Target, exodeoxyribonuclease VII large subunit from Ruminococcus: MSSVITVSQLNRYLASKLRSDLKLKGIAVKGEISNFNIHYKSGHAYFTVKDSSSALKAVMFSSSVSRLKFVPEDGMSVLVMGNIEVYERDGVYQIIATEIAPLGVGVMHVQLEQTKKKLEKMGVFDVNKKKKITLVT

Starting binder, a 64-residue minibinder: SEEQAEYYLAAAYEVFSRAAPNMSDEQRERFHRGAEAFRSSEFDSRERLVHALVMVNFAARFLN

Co-folded model of the target and the binder:
Amino acid sequence: MSSVITVSQLNRYLASKLRSDLKLKGIAVKGEISNFNIHYKSGHAYFTVKDSSSALKAVMFSSSVSRLKFVPEDGMSVLVMGNIEVYERDGVYQIIATEIAPLGVGVMHVQLEQTKKKLEKMGVFDVNKKKKITLVT
Amino acid sequence: SEEQAEYYLAAAYEVFSRAAPNMSDEQRERFHRGAEAFRSSEFDSRERLVHALVMVNFAARFLN
């Protein structure tokens, strides 16, 4: 009876429910980039992540975009990490992406080598003294 | 390979242990949720390796 609500009230409620759901935070979603576009005023990126049957809208805020070490391109297979949220104005859910990693074999090998060198400089790579790499060197 | 993915997940935890004092509660929780997603994923070994690499680099942002 007292459940008559406005569209804004409903969208705000759904946004709250999704924002509070810990299962929707820090998730990893794989798919193909579509329509990657950086908005010139804000620096935010807007794109779609899709697979053969589904599509998910994605937003990457400018602070996260500035950390990208590659240029995302349409058709690129990626892993996207972030939180699911509702954009209240339009009542659509989306992933707020904080990381994008390419899944292509050649690019993956570059990422692996760069990360390996970082870990070696930090001494983390040697945390397990029984590693084969330590023995080879 | 799956062995590589597990190795870099372990490396992510080591980086996290060093970075955790500089992380907020939310940032630490994001790391833990990423680790849970890794363990429960149906991704192949290559995709899991990429996931582990992302976790290493996320935690590394908060060193010193």
């Amino acid at each position: 009876m007292s459940s008559v609500i406005t569209v804004s009230q409903l969208n705000r409620y759904l946004a709250s429910k999704l924002r509070s759901d810990l299962k929707l935070k820090g998730i990893a979603v794989k798919g193909e980039i579509s329509n990657f576009n950086i908005h010139y005023k804000s620096g935010h990126a807007y794109f779609t992540v899709k697979d053969s049957s589904s599509a998910l809208k994605a937003v990457m805020f400018s602070s996260s975009v500035s950390r990208l070490k590659f240029v995302p391109e349409d058709g690129m297979s990626v892993l996207v990490m972030g939180n699911i949220e509702v954009y209240e104005r339009d009542g659509v859910y989306q992933i707020i992406a904080t990381e994008i990693a390419p899944l292509g074999v050649g690019v993956m090998h570059v990422q692996l080598e760069q990360t390996k060198k970082k870990l070696e400089k930090m001494g983390v790579f040697d945390v397990n003294k029984k590693k084969k790499i330590t023995l080879v060197t | 390979s799956e062995e590589q993915a597990e190795y870099y997940l372990a490396a992510a935890y080591e980086v996290f242990s060093r970075a955790a004092p500089n992380m907020s509660d939310e940032q630490r929780e994001r790391f833990h949720r990423g680790a849970e997603a890794f363990r429960s994923s149906e991704f192949d070994s290559r995709e899991r390796l990429v996931h582990a690499l992302v976790m290493v680099n996320f935690a590394a942002r908060f060193l010193n």

The target belongs to an enzyme that degrades single-stranded DNA. The site combined a strand surface (Gly26 to Lys30, Leu79, Met81, and Thr98 to Pro102) with a helix running from Val105 to Met122, and loop residues Val124 and Phe125 lay at its edge. Much of it was greasy, but Lys30, Arg67, Glu99 and Lys118 added charge.

The starting binder covered this site with three helices. In helix 1, Tyr7, Tyr8, Ala11 and Val15 lay toward the target's Leu119, Met122 and Phe125. In helix 2, Arg30 and Arg33 reached Thr98, Leu22 and Lys25. Phe43, in a loop, sat against Ala28, Lys30 and Leu79. Helix 3 supplied the longest run of contacts, from Arg46 to Arg61, and Leu63 followed it near Met122.

All structures and outcomes here were computed, not measured; they are likely, but untested. Each design below was made from the incumbent, the best design up to that point.

## Design 1: L49M

The swap L49M, in helix 3 of the binder, was predicted to diminish binding, so the starting design remained the incumbent. Leu49 had rested against the target's Leu112, and Met49 kept only a marginal touch there. Both side chains are hydrophobic, so polarity was not the issue; the likelier reason is that flexible, unbranched Met filled this spot less well than compact Leu.

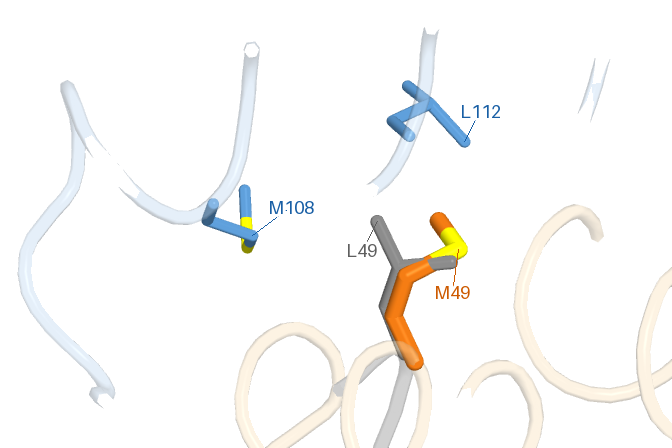
Close-up of L49M, with the old side chain in gray, the new one in orange, and the target's Met108 and Leu112 in blue. Each close-up shows one of several predicted models, with close polar atoms joined by dashes; the text counts only contacts that most of the models share.

## Design 2: R33Q

For R33Q, in helix 2, the calculation found no clear difference from the incumbent, which stayed in place. Arg33 had lain against the target's Leu22 and Lys25; Gln33 kept Lys25 but lost Leu22. Gln is shorter and uncharged. Losing a positive charge beside a target lysine may have offset the smaller contact, though that is only an inference.

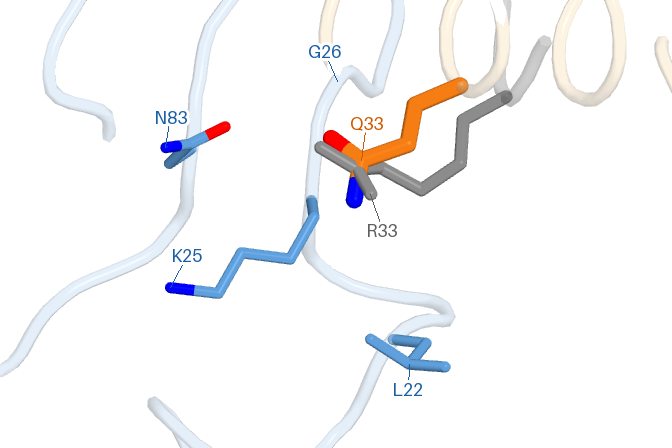
Close-up of R33Q beside the target's Leu22, Lys25, Gly26 and Asn83.

## Design 3: V15Y, A37N and F43I

Together, V15Y in helix 1, A37N in helix 2 and F43I in the following loop were strongly disfavored by the calculation, and the incumbent was kept. Before the swaps, Val15 met the target's Met122, Ala37 only grazed Gly26, and Phe43 covered Ala28, Lys30 and Leu79. The model could not place the new binder with confidence, so its contacts cannot be read. The loss of Phe43's broad aromatic face may have contributed, but the three swaps cannot be separated.

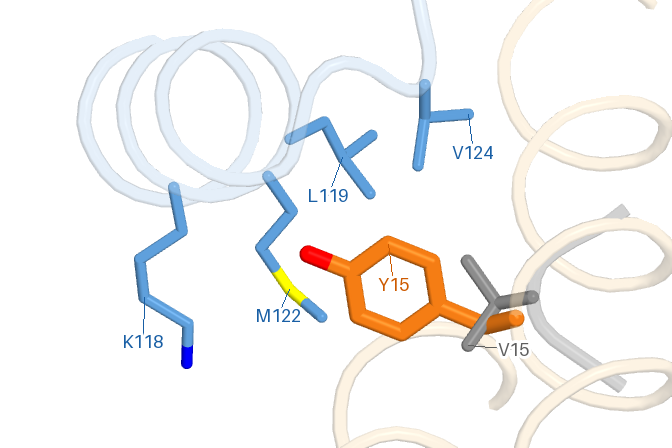
Close-up of V15Y near the target's Lys118, Leu119, Met122 and Val124.

## Design 4: L63W

L63W, near the binder's C-terminus, was predicted to boost binding and became the new incumbent. Leu63 had touched only the target's Met122, whereas Trp63 covered both Met122 and Val124. Binder Ala60 also gained contact with Met122. There were costs: Arg18 lost its hydrogen bond to the backbone of Met122, and Arg30 lost its contact with Thr98. A reasonable inference is that the larger aromatic surface suited this greasy edge well enough to outweigh them.

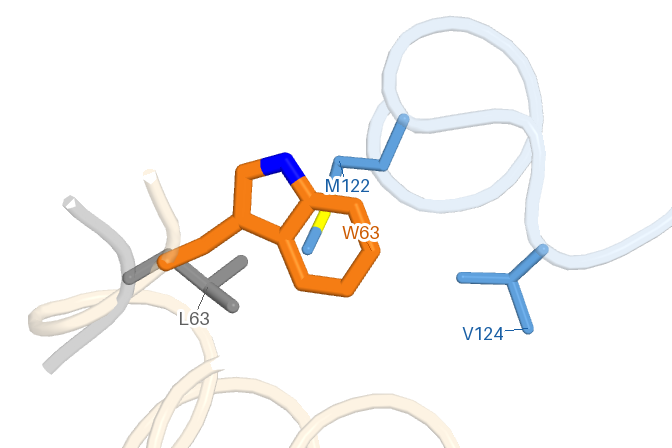
Close-up of L63W with the target's Met122 and Val124.

## Design 5: E47R, N57K and R61L

This design carried three swaps in helix 3: E47R, N57K and R61L. The predicted loss of binding was large, and the Trp63 design remained the incumbent. Glu47 had formed a salt bridge with the target's Lys30 and also touched Leu103. Asn57 had hydrogen-bonded to Thr115 and Lys118, and Arg61 had lain along Arg67 despite their like charges. No trustworthy placement emerged for the variant. E47R set a positive charge where a negative one had paired with Lys30, a plausible source of trouble, but no single swap can be blamed.

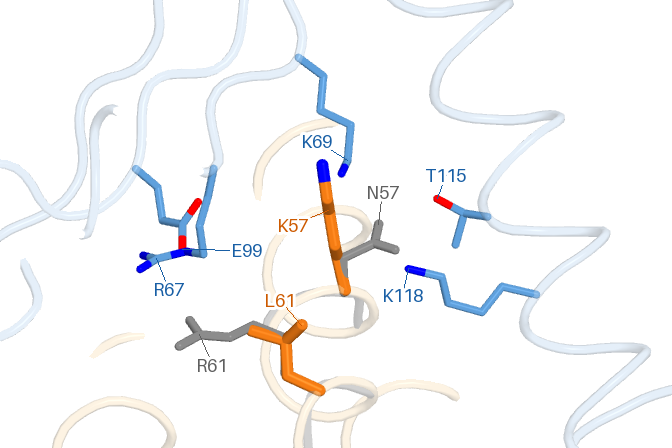
Close-up of N57K and R61L, laid onto the earlier design's pose, with the target's Arg67, Lys69, Glu99, Thr115 and Lys118.

## Design 6: A11L, V54F and V56M

The combination of A11L in helix 1 with V54F and V56M in helix 3 was heavily disfavored by the calculation, leaving the incumbent unchanged. Ala11 had met the target's Leu119, Val54 had met Met81 and Glu99, and Val56 had met Thr115 and Leu119. All three swaps kept hydrophobic character but added bulk. With no reliable pose to inspect, crowding is only an inference, and it cannot be assigned to one position.

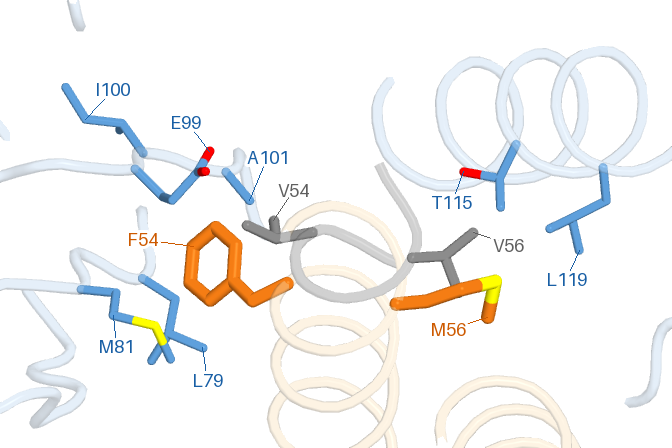
Close-up of V54F and V56M among the target's Leu79, Met81, Glu99, Ile100, Ala101, Thr115 and Leu119.

## Design 7: V15M, G34T and R61N

V15M in helix 1, G34T in helix 2 and R61N in helix 3 were tried together, and binding was predicted to fall sharply. The incumbent held. In it, Val15 touched the target's Met122 and Val124, Gly34 came only marginally near Gly26, and Arg61 lay against Arg67. The model again gave no dependable placement. Removing Arg61's charge also removed a like-charge approach to Arg67, so charge relief did not rescue this set; the contacts do not show which swap did the harm.

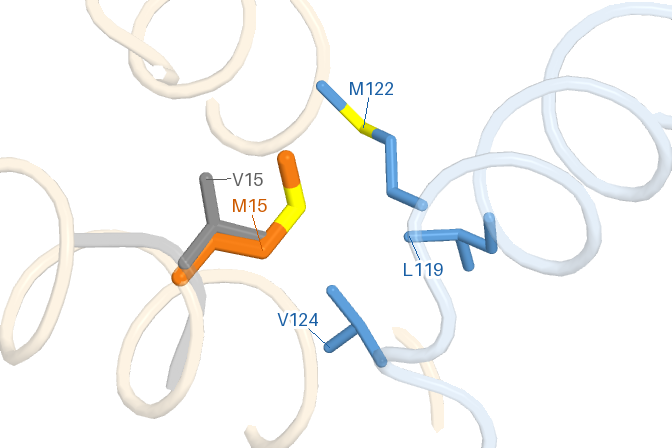
Close-up of V15M with the target's Leu119, Met122 and Val124.

## Design 8: Y7V and L53F

Y7V in helix 1, paired with L53F in helix 3, was predicted to diminish binding, and the incumbent stayed. Tyr7 had touched the target's Phe125 and Ile133, while Val7 made no lasting contact. Phe53 kept all of Leu53's partners: Gln111, Leu112 and Thr115. Elsewhere, Asn57 lost its hydrogen bond to Thr115 and Trp63 lost Val124, although Tyr8 gained Thr115. Val's small size probably explains the lost contact at position 7, but the pair's overall effect cannot be divided.

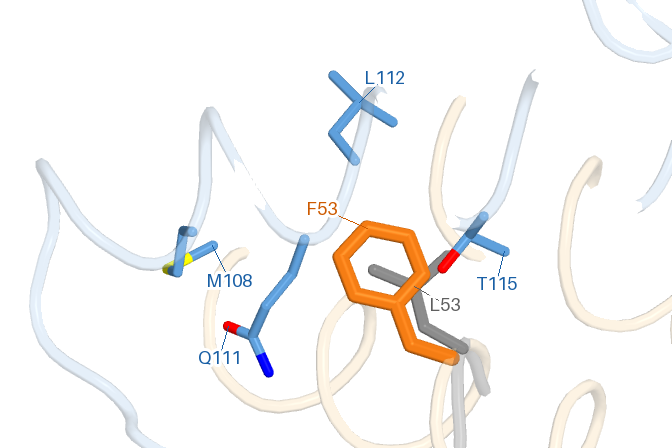
Close-up of L53F with the target's Met108, Gln111, Leu112 and Thr115.

## Design 9: G34Q and A37S

G34Q and A37S, both in helix 2, were together favored by the calculation, and this design became the incumbent. Gly34 and Ala37 had made only faint contact with the target's strand around Gly26 and Ala28. Gln34 now lay against Met81, and the side chain of Ser37 hydrogen-bonded to the backbone of Ala28. Binder Ala11 also gained Phe125. The likely reason is that two small, nonpolar positions gained reach and polarity beside an exposed strand, though the share owed to each is unknown.

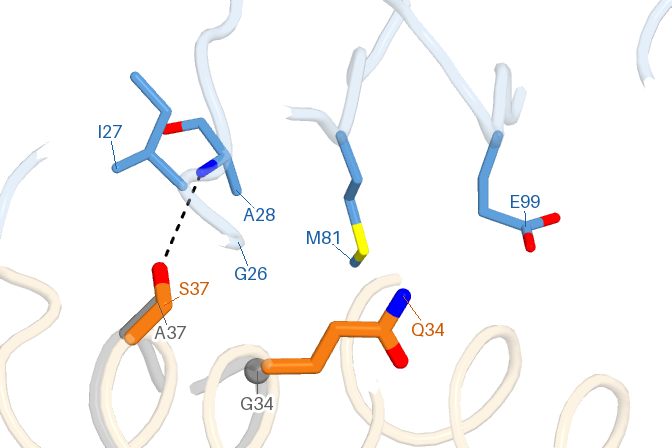
Close-up of A37S and G34Q with the target's Gly26, Ile27, Ala28, Met81 and Glu99.

## Design 10: F43V and W63M

With F43V in the loop and W63M near the C-terminus, binding was predicted to weaken, and the incumbent was retained. Phe43 had covered the target's Ala28, Val29, Lys30 and Leu79; Val43 held none of them steadily. Met63 still touched Met122, as Trp63 had. Arg18 regained its hydrogen bond to the Met122 backbone, but Leu49 lost Leu112. Val is much smaller than Phe and not aromatic, which fits the lost contacts, yet W63M may also have contributed.

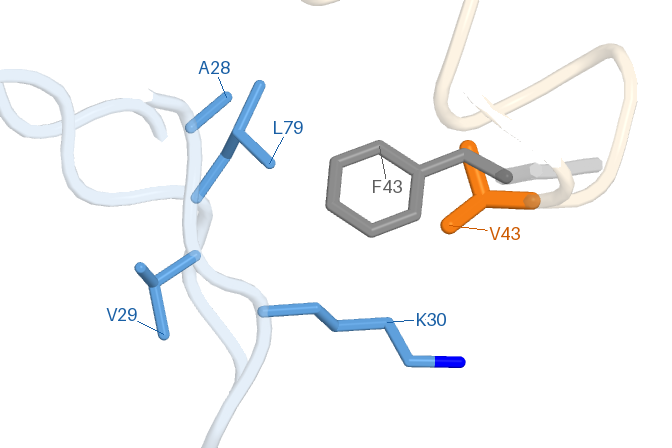
Close-up of F43V with the target's Ala28, Val29, Lys30 and Leu79.

## Design 11: Y7I

Y7I, alone in helix 1, left predicted binding essentially unchanged, so the incumbent stayed. Tyr7 had touched the target's Phe125 and Ile133; Ile7 kept Phe125 and exchanged Ile133 for Val127. Ala11 lost Leu119 and Val56 lost Thr115. The inference is that this greasy patch accepts a hydrophobic side chain without needing an aromatic one.

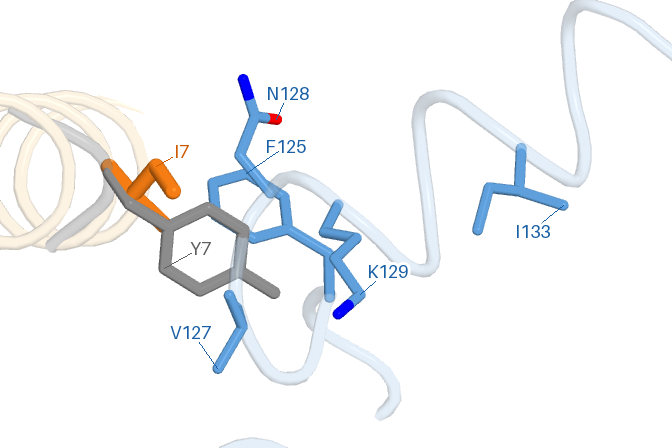
Close-up of Y7I with the target's Phe125, Val127, Asn128, Lys129 and Ile133.

## Design 12: Y7H, F43L and L49A

Y7H, F43L and L49A, spread over helix 1, the loop and helix 3, were together strongly disfavored by the calculation. The incumbent was unchanged. His7 kept the target's Phe125 but not Ile133. Leu43 kept only Lys30 of Phe43's four partners, and Ala49 barely reached Leu112. Arg46 also lost its hydrogen bond to the Leu103 backbone, and Asn57 lost its bond to Thr115. Smaller side chains at 43 and 49 plausibly left greasy target surface uncovered, but the three effects are not isolated.

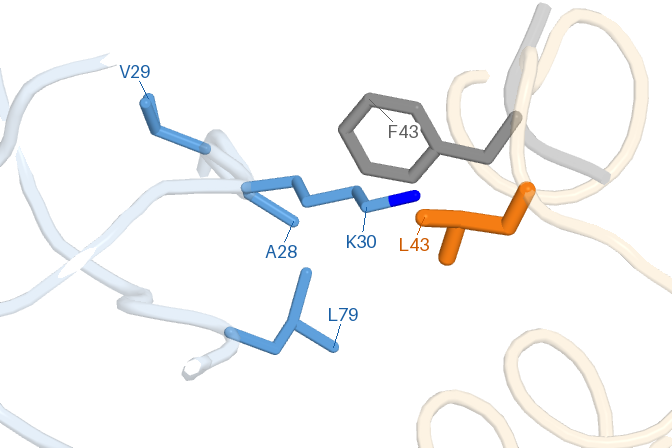
Close-up of F43L with the target's Ala28, Val29, Lys30 and Leu79.

## Design 13: L53M

L53M, in helix 3, was calculated to be about level with the incumbent, which was kept. Met53 touched the same target residues as Leu53: Gln111, Leu112 and Thr115. Similar size and hydrophobicity probably account for the neutral result.

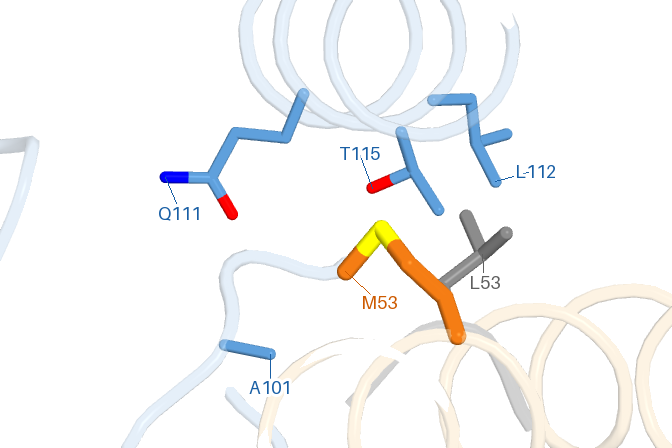
Close-up of L53M with the target's Ala101, Gln111, Leu112 and Thr115.

## Design 14: S37Q and V56D

S37Q in helix 2 and V56D in helix 3 came together, and a large drop in binding was predicted. The incumbent remained. Ser37 had hydrogen-bonded to the backbone of the target's Ala28, and Val56 had rested on Thr115 and Leu119. No confident new arrangement was found. A charged Asp facing Leu119 is a likely problem, but S37Q cannot be cleared.

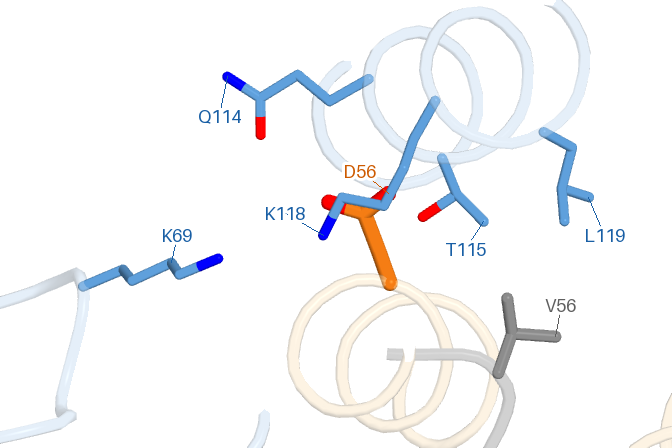
Close-up of V56D, laid onto the earlier design's pose, with the target's Lys69, Gln114, Thr115, Lys118 and Leu119.

## Design 15: E2D, A5P and Y7L

Three swaps in helix 1, E2D, A5P and Y7L, were jointly predicted to boost binding, making this design the incumbent. The contacts do not explain why. Positions 2 and 5 had no steady target contact before or after, and Leu7 only skimmed Phe125 where Tyr7 had met both Phe125 and Ile133. The one gain was Arg46 touching the target's Val105. Any benefit might lie within the binder itself, but that remains open.

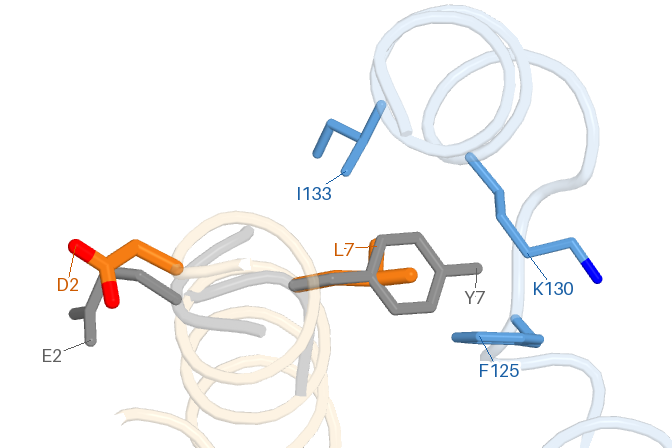
Close-up of Y7L and E2D with the target's Phe125, Lys130 and Ile133.

## Design 16: L7K, E14V and V56G

L7K and E14V in helix 1, with V56G in helix 3, were predicted to diminish binding severely, so the incumbent stayed. Lys7 made firmer contact with the target's Phe125 than Leu7 had, and Val14 kept Glu14's contact with Val124. Gly56, however, lost both Thr115 and Leu119. Tyr8 also lost Leu112, Ala11 lost Leu119, and Arg30 lost Thr98. Gly's lack of a side chain explains the gap at 56, though not necessarily the whole decline.

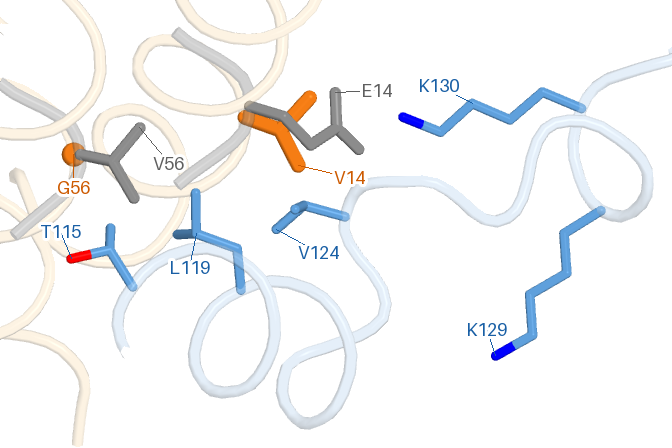
Close-up of E14V and V56G with the target's Thr115, Leu119, Val124, Lys129 and Lys130.

## Design 17: R30M and E47K

R30M in helix 2 and E47K in helix 3 were together strongly disfavored by the calculation, and the incumbent was kept. Met30 traded the target's Thr98 for Gly26. Lys47 still touched Lys30 but lost Leu103 and the salt bridge. The binder also shifted: Phe43 lost Ala28 and Leu79, and His51 lost Met81, while Gln34 and Phe58 gained contacts. Like charges at Lys47 and Lys30 probably hurt, but R30M changed at the same time.

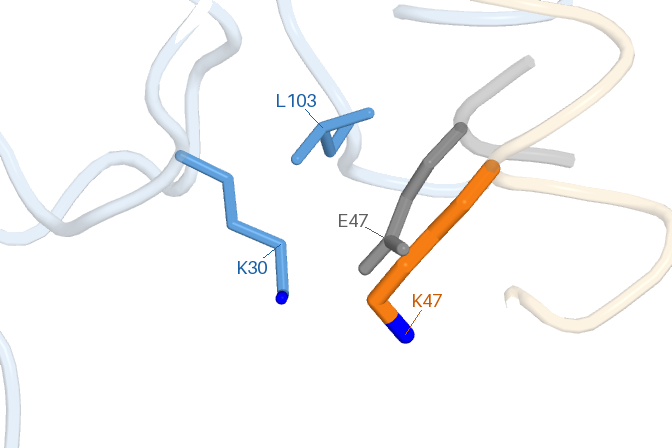
Close-up of E47K with the target's Lys30 and Leu103.

## The final design

The overall best was design 15, which carried L63W, G34Q, A37S, E2D, A5P and Y7L. It was predicted to bind far better than the starting binder.

Final binder: SDEQPELYLAAAYEVFSRAAPNMSDEQRERFHRQAESFRSSEFDSRERLVHALVMVNFAARFWN

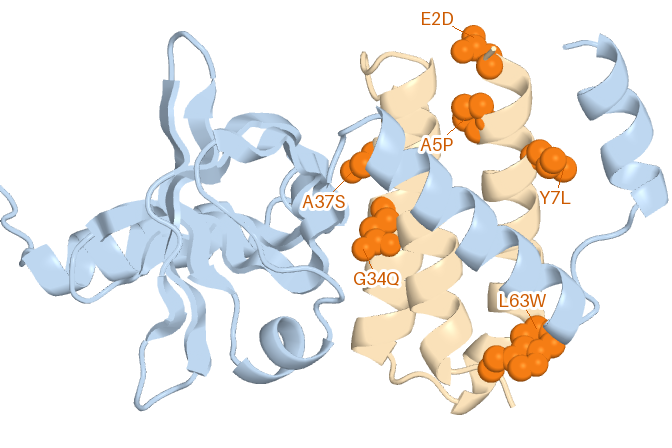
The whole final complex, with the target in pale blue, the binder in pale orange, and the side chains that differ from the start shown as orange spheres.

## What this target wants from a binder

The predictions favor a broad hydrophobic face with a few well-placed polar contacts. Position 63 gives the clearest lesson: Trp, tested alone, beat Leu against Met122 and Val124. Position 49 favors Leu over Met, while position 53 accepts either. Position 7 tolerates Tyr or Ile, and Leu appeared there in a favored set, so an aromatic is not required.

Phe43 is best kept. Ile, Val and Leu each appeared there only in disfavored combinations, so the evidence is consistent but not isolated. The same caution applies to Val56, where Met, Asp and Gly all came in poor sets, and to Val15, where Tyr and Met did.

Among polar positions, Glu47 suits Lys30, and both positive replacements came in strongly disfavored sets. Gln34 and Ser37 were favored as a pair beside the Gly26 to Ala28 strand; larger Asn or Gln at 37 appeared only in poor combinations. Arg33 can become Gln at little predicted cost.

What to avoid, then, is positive charge facing Lys30, charge or a missing side chain against Leu119, and shrinking the residues that cover the greasy surface. Swaps at 2 and 5 deserve separate tests, since their contacts offer no explanation.